Client: The target is the bacterial addiction module antidote protein of the HigA family.

Target sequence: MREVPYPHPGEILLEEYLKPLGLTQYRLAKAIGVPAPRIGEIVAERRSITADTGLRLSRFFGQSPEFWTGLQASYDREMTRDLMADTLAAIVPWSELSKVTPAAKAAAPRAATSGKRSSRS

Starting minibinder sequence: MTPLELFEKAEELSKEGLEKQPDDNSEIILMMVRRKKEKFEKLEKEGDSEKNKEEKLELVRKVARTVGFGANHFESEEFKELLEELKEKL

Modelled complex:
């Protein structure tokens, strides 16, 4: 069984914007003021969309300022989650760690969520 | 279910998601599904060649990636179930 990876924002840029609009990578790069190789590398999924490039893309295409950087952040998070599964499983959530320490903590901070249904909400 | 029926389900779920959560991500999820479904329908009309089979399989992969995006964005068990059915076509 092949795992289906989360879509890279470069795929979205190429397939949902450049191709349907008939817009070349070169013309996009010129329009937003970035080097053409940067667009090519993003589309080839070899380069991440930075805040700078994301804002330029969002302005040009008329999306919210965080659209492209949000797509990149989601891709990075999901791909990293897959790579770090065992590492993350080994981290003890605060909600569990605090059970082995004295309950006389100051009242200020909320406990970190563990993602379990039985945690305080 | 056939791949096309799965694409139709993906479109239905994406429309429902967009109605509940009208944002840029919801809009792009629906657009991605619709475009791939339309291309798949065109390939179905052209008949079965070895090239068309590979293009259809690539469309299934693309819709599966989109459904995975939708599962995460909408936090939806229905999208997760659909993703698993799409994987079985690969």
């Amino acid at each position: 069984m092949r795992e289906v990876p989360y879509p890279h924002p470069g795929e979205i840029l190429l397939e949902e914007y450049l191709k349907p609009l008939g817009l070349t990578q070169y013309r996009l790069a010129k329009a937003i003021g970035v080097p053409a190789p940067r667009i090519g590398e993003i589309v080839a999924e070899r380069r991440s969309i930075t805040a700078d490039t994301g804002l330029r893309l969002s302005r040009f295409f008329g999306q919210s300022p965080e659209f492209w950087t949000g797509l990149q952040a989601s891709y990075d998070r999901e791909m990293t989650r897959d790579l770090m599964a065992d590492t993350l499983a080994a981290i003890v959530p605060w909600s569990e760690l605090s059970k082995v320490t004295p309950a006389a903590k100051a009242a200020a901070p909320r406990a970190a969520t563990s993602g379990k249904r039985s945690s305080r909400s | 279910m056939t791949p096309l029926e799965l694409f139709e389900k993906a479109e239905e779920l994406s429309k429902e998601g967009l109605e509940k959560q009208p944002d840029d991500n919801s809009e792009i999820i629906l657009m991605m599904v619709r475009r791939k479904k339309e291309k798949f329908e065109k390939l179905e009309k052209e008949g079965d060649s070895e090239k068309n089979k590979e293009e259809k399989l690539e469309l299934v992969r693309k819709v599966a990636r989109t459904v995975g995006f939708g599962a995460n964005h909408f936090e939806s068990e229905e999208f997760k179930e659909l993703l698993e059915e799409l994987k079985e076509k690969l």

Consultant: Every structure and binding outcome here is a prediction, with no experimental measurement behind it.

Client: What happens to binding of the target when the binder carries N72V?

Consultant: Binding is predicted to improve. On the binder's third helix, N72 hydrogen-bonds to target Y6 and rests against it. Valine gives up the bond but touches both Y6 and target E78, so a compact nonpolar group seems to fit better here. This candidate becomes the working design.

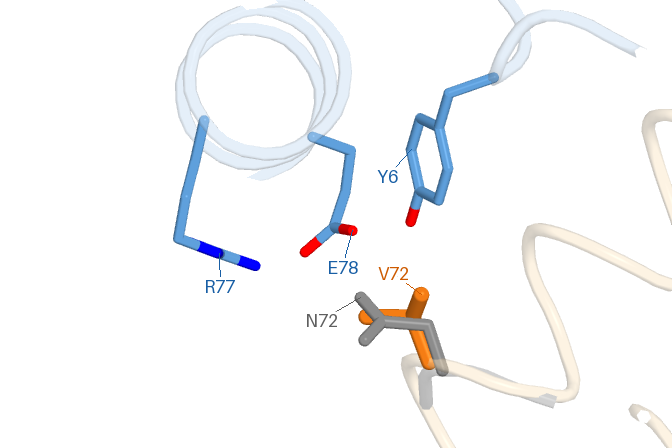
N72V beside target Y6, R77 and E78, with the old side chain gray, the new one orange and target residues blue. Each close-up shows one of several predicted models, with close polar atoms joined by dashes; the text follows the consensus of the predictions, so the two can differ.

Client: Could you check whether F69M with V72E gives the target a stronger partner than the working design?

Consultant: No, the predicted partner is an equivalent one. Methionine keeps F69's contacts with target Y6, P7 and I12 but misses L71. Glutamate hydrogen-bonds to target Y6 and S74 and pairs with R77, yet sits near the negative E78. Gains and losses may cancel, and neither mutation is kept.

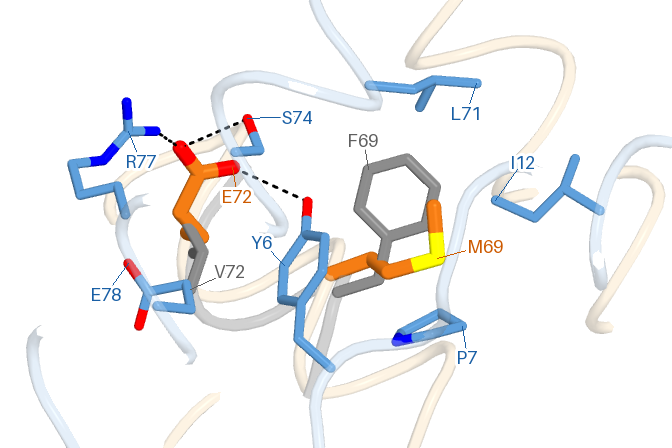
F69M and V72E with target Y6, P7, I12, L71, S74, R77 and E78.

Client: Is the R35M candidate worse at binding than the working design?

Consultant: Yes, it is predicted to be far worse. From the binder's second helix, R35 forms a salt bridge with target E16, hydrogen-bonds to its backbone and leans on target P20. With methionine, the binder cannot be placed reliably. Losing the polar link to E16 is a plausible cause, and R35 stays.

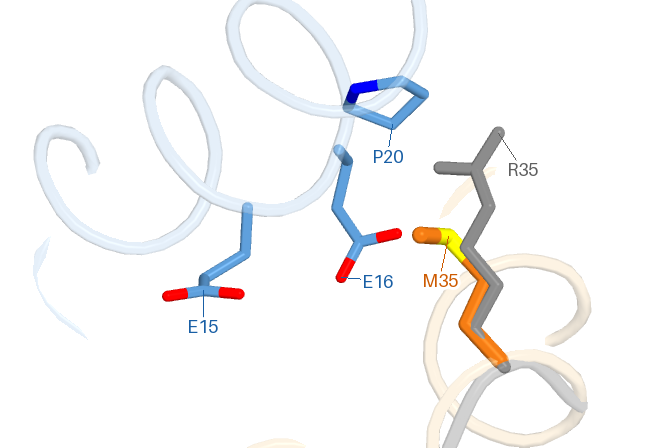
R35M, laid onto the working design's pose, near target E15, E16 and P20.

Client: Tighter or looser binding after V72Y?

Consultant: Much looser, by prediction. Tyrosine still lies against target Y6, and trades valine's contact with target E78 for packing and a hydrogen bond with R77. Those contacts don't explain the drop, though the ring may be too bulky for this spot. The binder keeps V72.

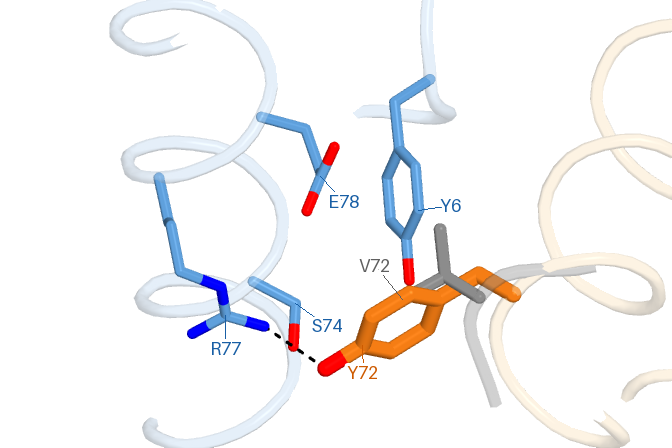
V72Y among target Y6, S74, R77 and E78.

Client: Explain whether the candidate with K87H and L90K gains or loses affinity.

Consultant: It loses a great deal of predicted affinity. Binder K87 pairs with target E3 and touches V4, which binder L90 only grazes. Neither replacement holds a lasting contact, and binder A64, R65 and L83 also come away from V4. New salt bridges elsewhere apparently fail to compensate. The two mutations' effects can't be separated, and both are dropped.

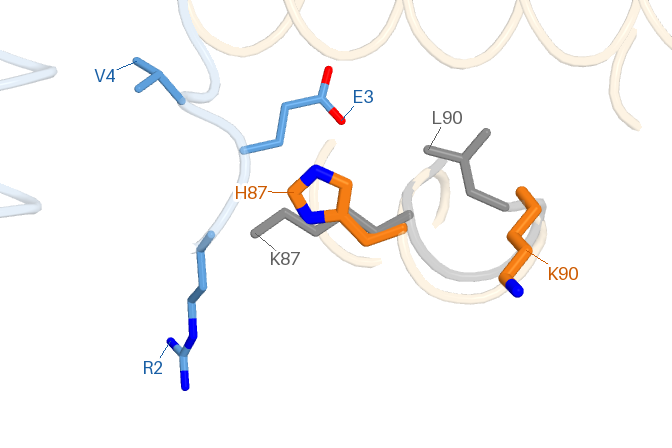
K87H and L90K near target R2, E3 and V4.

Client: What happens to binding with K62E and L90V together?

Consultant: Predicted binding deteriorates sharply. Binder K62 has a salt bridge with target E15, whereas glutamate puts a negative charge near target E11. Valine at 90 makes no stable contact, and binder A64 and K87 lose target V4. Charge repulsion could contribute, as could losing the leucine. The working design is unchanged.

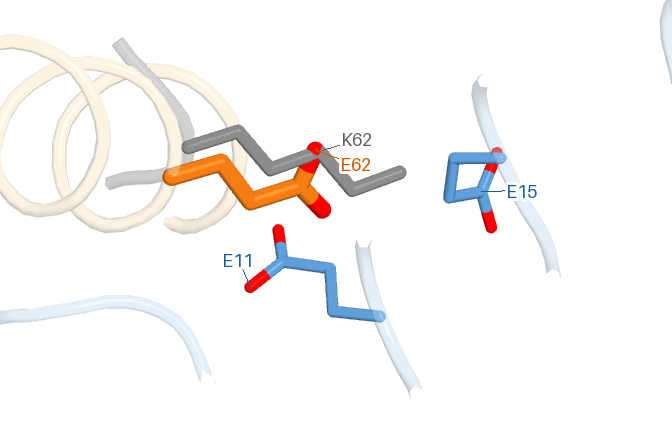
K62E facing target E11 and E15.

Client: Does F69L give the target a stronger partner?

Consultant: No, an equivalent one in the predictions. Leucine holds on to target Y6 and P7 but lacks phenylalanine's reach to I12 and L71. Elsewhere, binder N25 gains target F67, while binder M32 and K62 each lose a contact. An aromatic ring seems dispensable at 69, but with nothing gained, F69 stays.

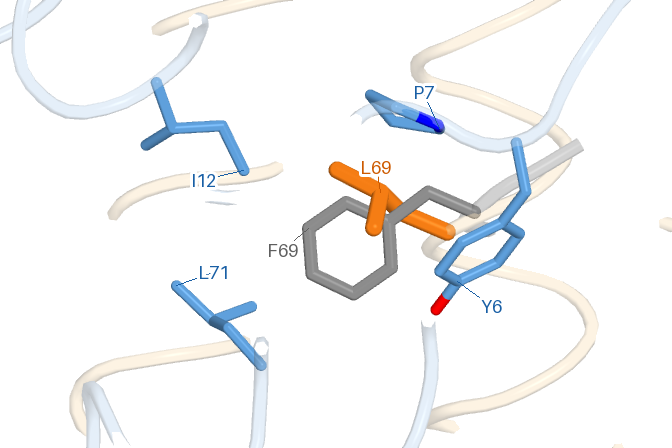
F69L with target Y6, P7, I12 and L71.

Client: Is the K87R candidate worse at binding than the working design?

Consultant: No, they're predicted to be comparable. Arginine only brushes target E3, giving up lysine's salt bridge there and its contact with target V4. Binder A64 and R65 lose V4 too. This suggests that those contacts are expendable, and that their loss alone may not explain the earlier paired mutations. K87 is retained.

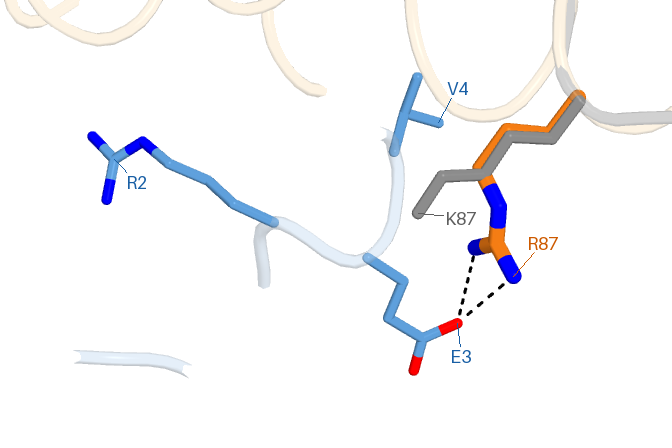
K87R beside target R2, E3 and V4.

Client: Tighter or looser after R65Y?

Consultant: Far looser, as modelled. Binder R65 lays its long side chain along target V4, P5 and P7 and ends in a salt bridge with E11. Tyrosine covers the same three residues but has no charge to offer, and binder L83 slips off V4. The missing charge pair is the likeliest reason, so R65 remains.

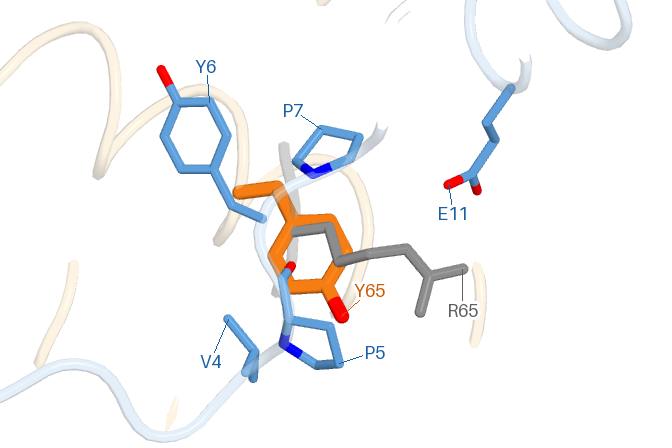
R65Y along target V4, P5, Y6, P7 and E11.

Client: Does the R35P candidate gain or lose affinity?

Consultant: It loses heavily in computed affinity, and no dependable bound arrangement emerges. Proline cannot supply arginine's salt bridge or hydrogen bond to target E16. It also lacks the backbone NH that a helix relies on, so it may distort the binder's second helix. The mutation is set aside.

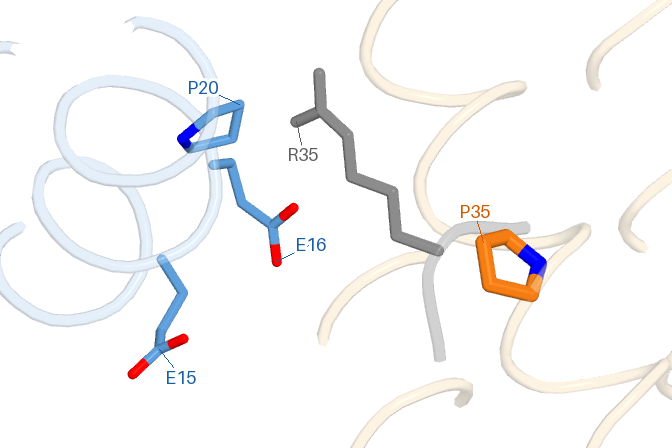
R35P near target E15, E16 and P20.

Client: What happens to binding when the binder carries D24E?

Consultant: Binding is expected to improve. Both acids hydrogen-bond to the side chain and backbone of target S64 and touch F67. Glutamate, one carbon longer, packs against S64 in place of target Q63, and binder K39 gains a salt bridge with target E15. The extra reach may let the same hydrogen bonds form more comfortably. D24E joins N72V in the working design.

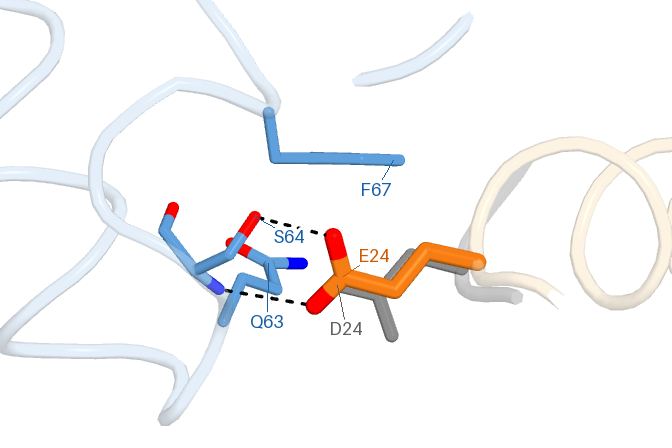
D24E with target Q63, S64 and F67.

Client: Could you check whether M32Q with K62E makes a stronger partner?

Consultant: No, a much weaker one is predicted. Binder M32 lies against target I12 and E16, and the more polar glutamine keeps only E16. Glutamate at 62 forfeits the salt bridge to target E15, while binder R35 and K36 each lose a polar link to E16. K62E again accompanies a large drop, which casts suspicion on it without isolating it. Neither mutation is carried forward.

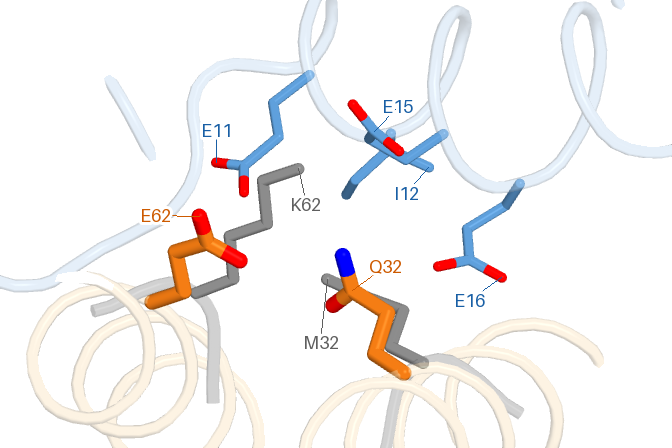
M32Q and K62E beside target E11, I12, E15 and E16.

Client: Is the L83M candidate worse than the working design?

Consultant: No, their computed binding is comparable. On the binder's fourth helix, leucine touches target V4, while methionine touches P5. Three other binder residues lose V4, but new contacts appear with target E3, Y6 and P7. This end of the target seems to accept more than one arrangement. L83 stays.

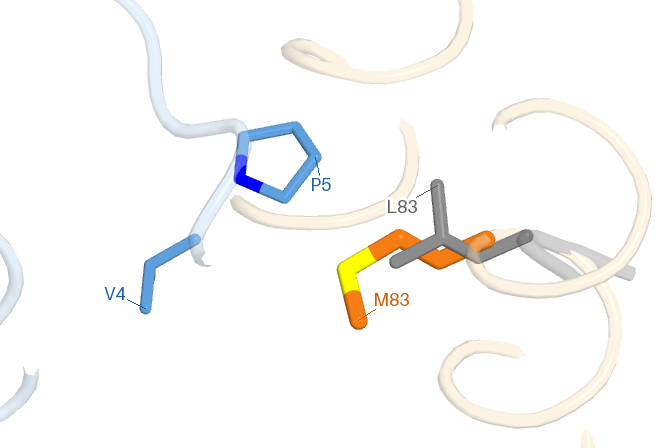
L83M next to target V4 and P5.

Client: Tighter or looser binding after F69I?

Consultant: Much looser, the predictions say. Isoleucine keeps target Y6 and P7 and loses L71, while binder I28 and M32 both lose target I12. Leucine at 69 makes the same direct contacts without penalty, so those can't account for the result. Isoleucine branches right next to the backbone, which may suit this helix poorly and unsettle neighbouring packing. F69 is kept.

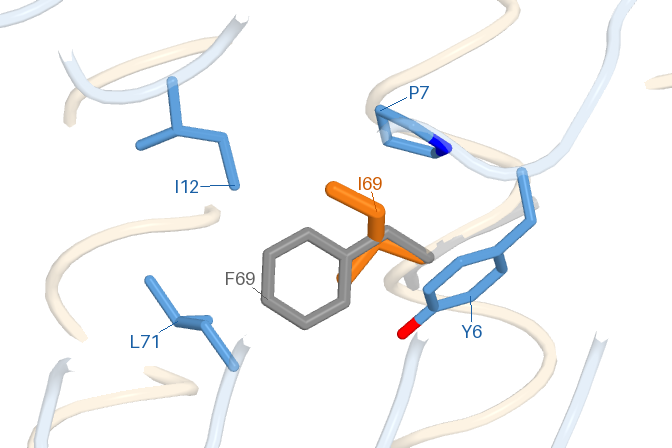
F69I among target Y6, P7, I12 and L71.

Client: Explain whether I28L with G68R gains or loses affinity.

Consultant: It gains predicted affinity. Leucine keeps I28's contacts with target I12, E16 and F67, and exchanges Y17 for L71. Binder G68 hardly meets target Y6, whereas arginine lies along P5 and Y6, hydrogen-bonds to the backbones of target V4 and E78, and forms salt bridges with target E78 and D82. That network looks useful, but neither mutation appears alone, so the credit belongs to the pair. Both enter the working design.

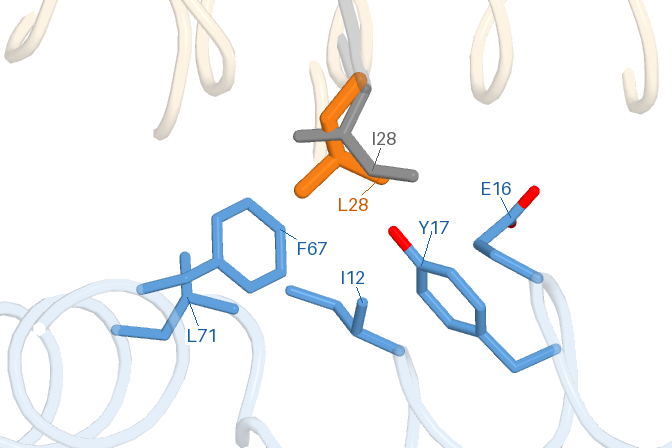
I28L with target I12, E16, Y17, F67 and L71.

Client: What happens to binding with N25V?

Consultant: Predicted binding stays level. Binder N25 only skims target F67 and L71, and valine settles against F67. One small nonpolar contact apparently adds too little to matter, so the working design keeps N25.

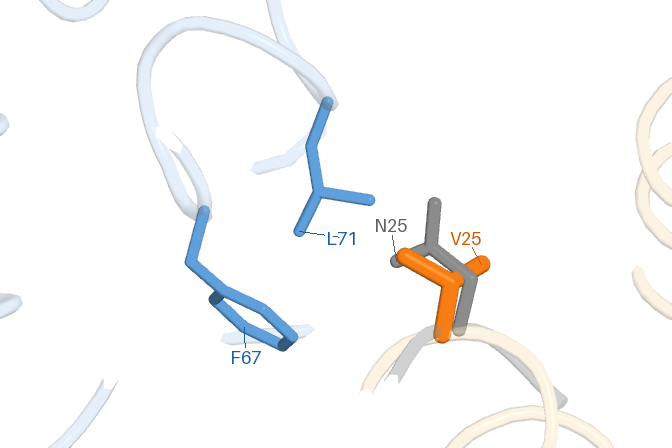
N25V beside target F67 and L71.

Client: Does R35H give the target a stronger partner than the working design?

Consultant: No, an equivalent one, as modelled. Histidine lacks arginine's salt bridge but hydrogen-bonds to target E16 and still touches P20, while binder M31 gains target Y17. Set beside methionine and proline, albeit in an earlier working design, this suggests that a polar bond to E16 matters more than a full charge. R35 stays.

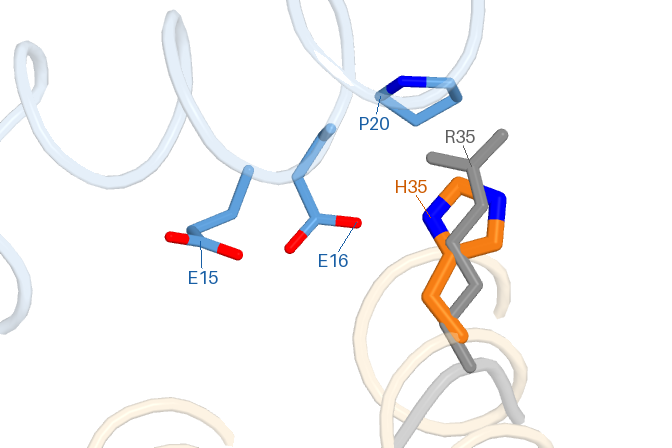
R35H near target E15, E16 and P20.

Client: Which design comes out best overall?

Consultant: The one carrying D24E, I28L, G68R and N72V, which is predicted to bind far better than the starting design.

Its sequence: MTPLELFEKAEELSKEGLEKQPDENSELILMMVRRKKEKFEKLEKEGDSEKNKEEKLELVRKVARTVRFGAVHFESEEFKELLEELKEKL

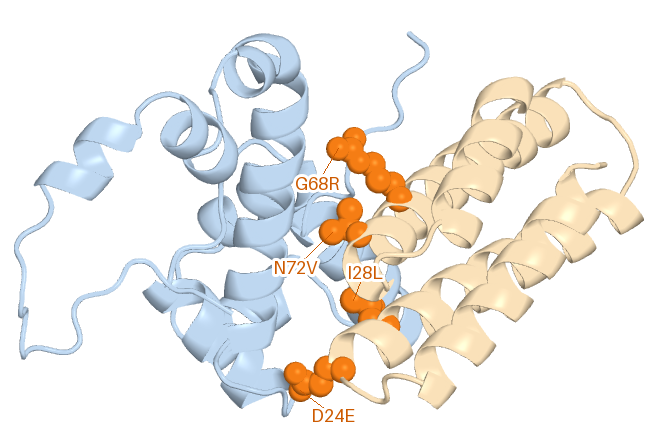
The whole final complex, with the target pale blue, the binder pale orange and the side chains that differ from the start as orange spheres.

Client: What does this target want from a binder?

Consultant: The predictions favor nonpolar packing flanked by positive charges, carried mainly by the binder's second and third helices. On the second, they favor glutamate at 24 to bond with target S64, and nonpolar side chains at 28 and 32 against target I12, with 28 also reaching F67 and L71. Position 35 appears to need a hydrogen-bond donor for target E16, either arginine or histidine.

On the third helix, they favor arginine at 65 for target E11, phenylalanine or leucine at 69 over target Y6 and P7, and a compact valine at 72. Arginine at 68, reaching target E78 and D82, is favored together with leucine at 28. Binder positions 25, 83 and 87 tolerate valine, methionine and arginine respectively.

The predictions argue against methionine or proline at 35, tyrosine at 65 or 72, and isoleucine at 69. On the less certain evidence of paired mutations, they also favor leaving binder L90 in place and keeping negative charge away from position 62, which faces the target's acidic E11 and E15.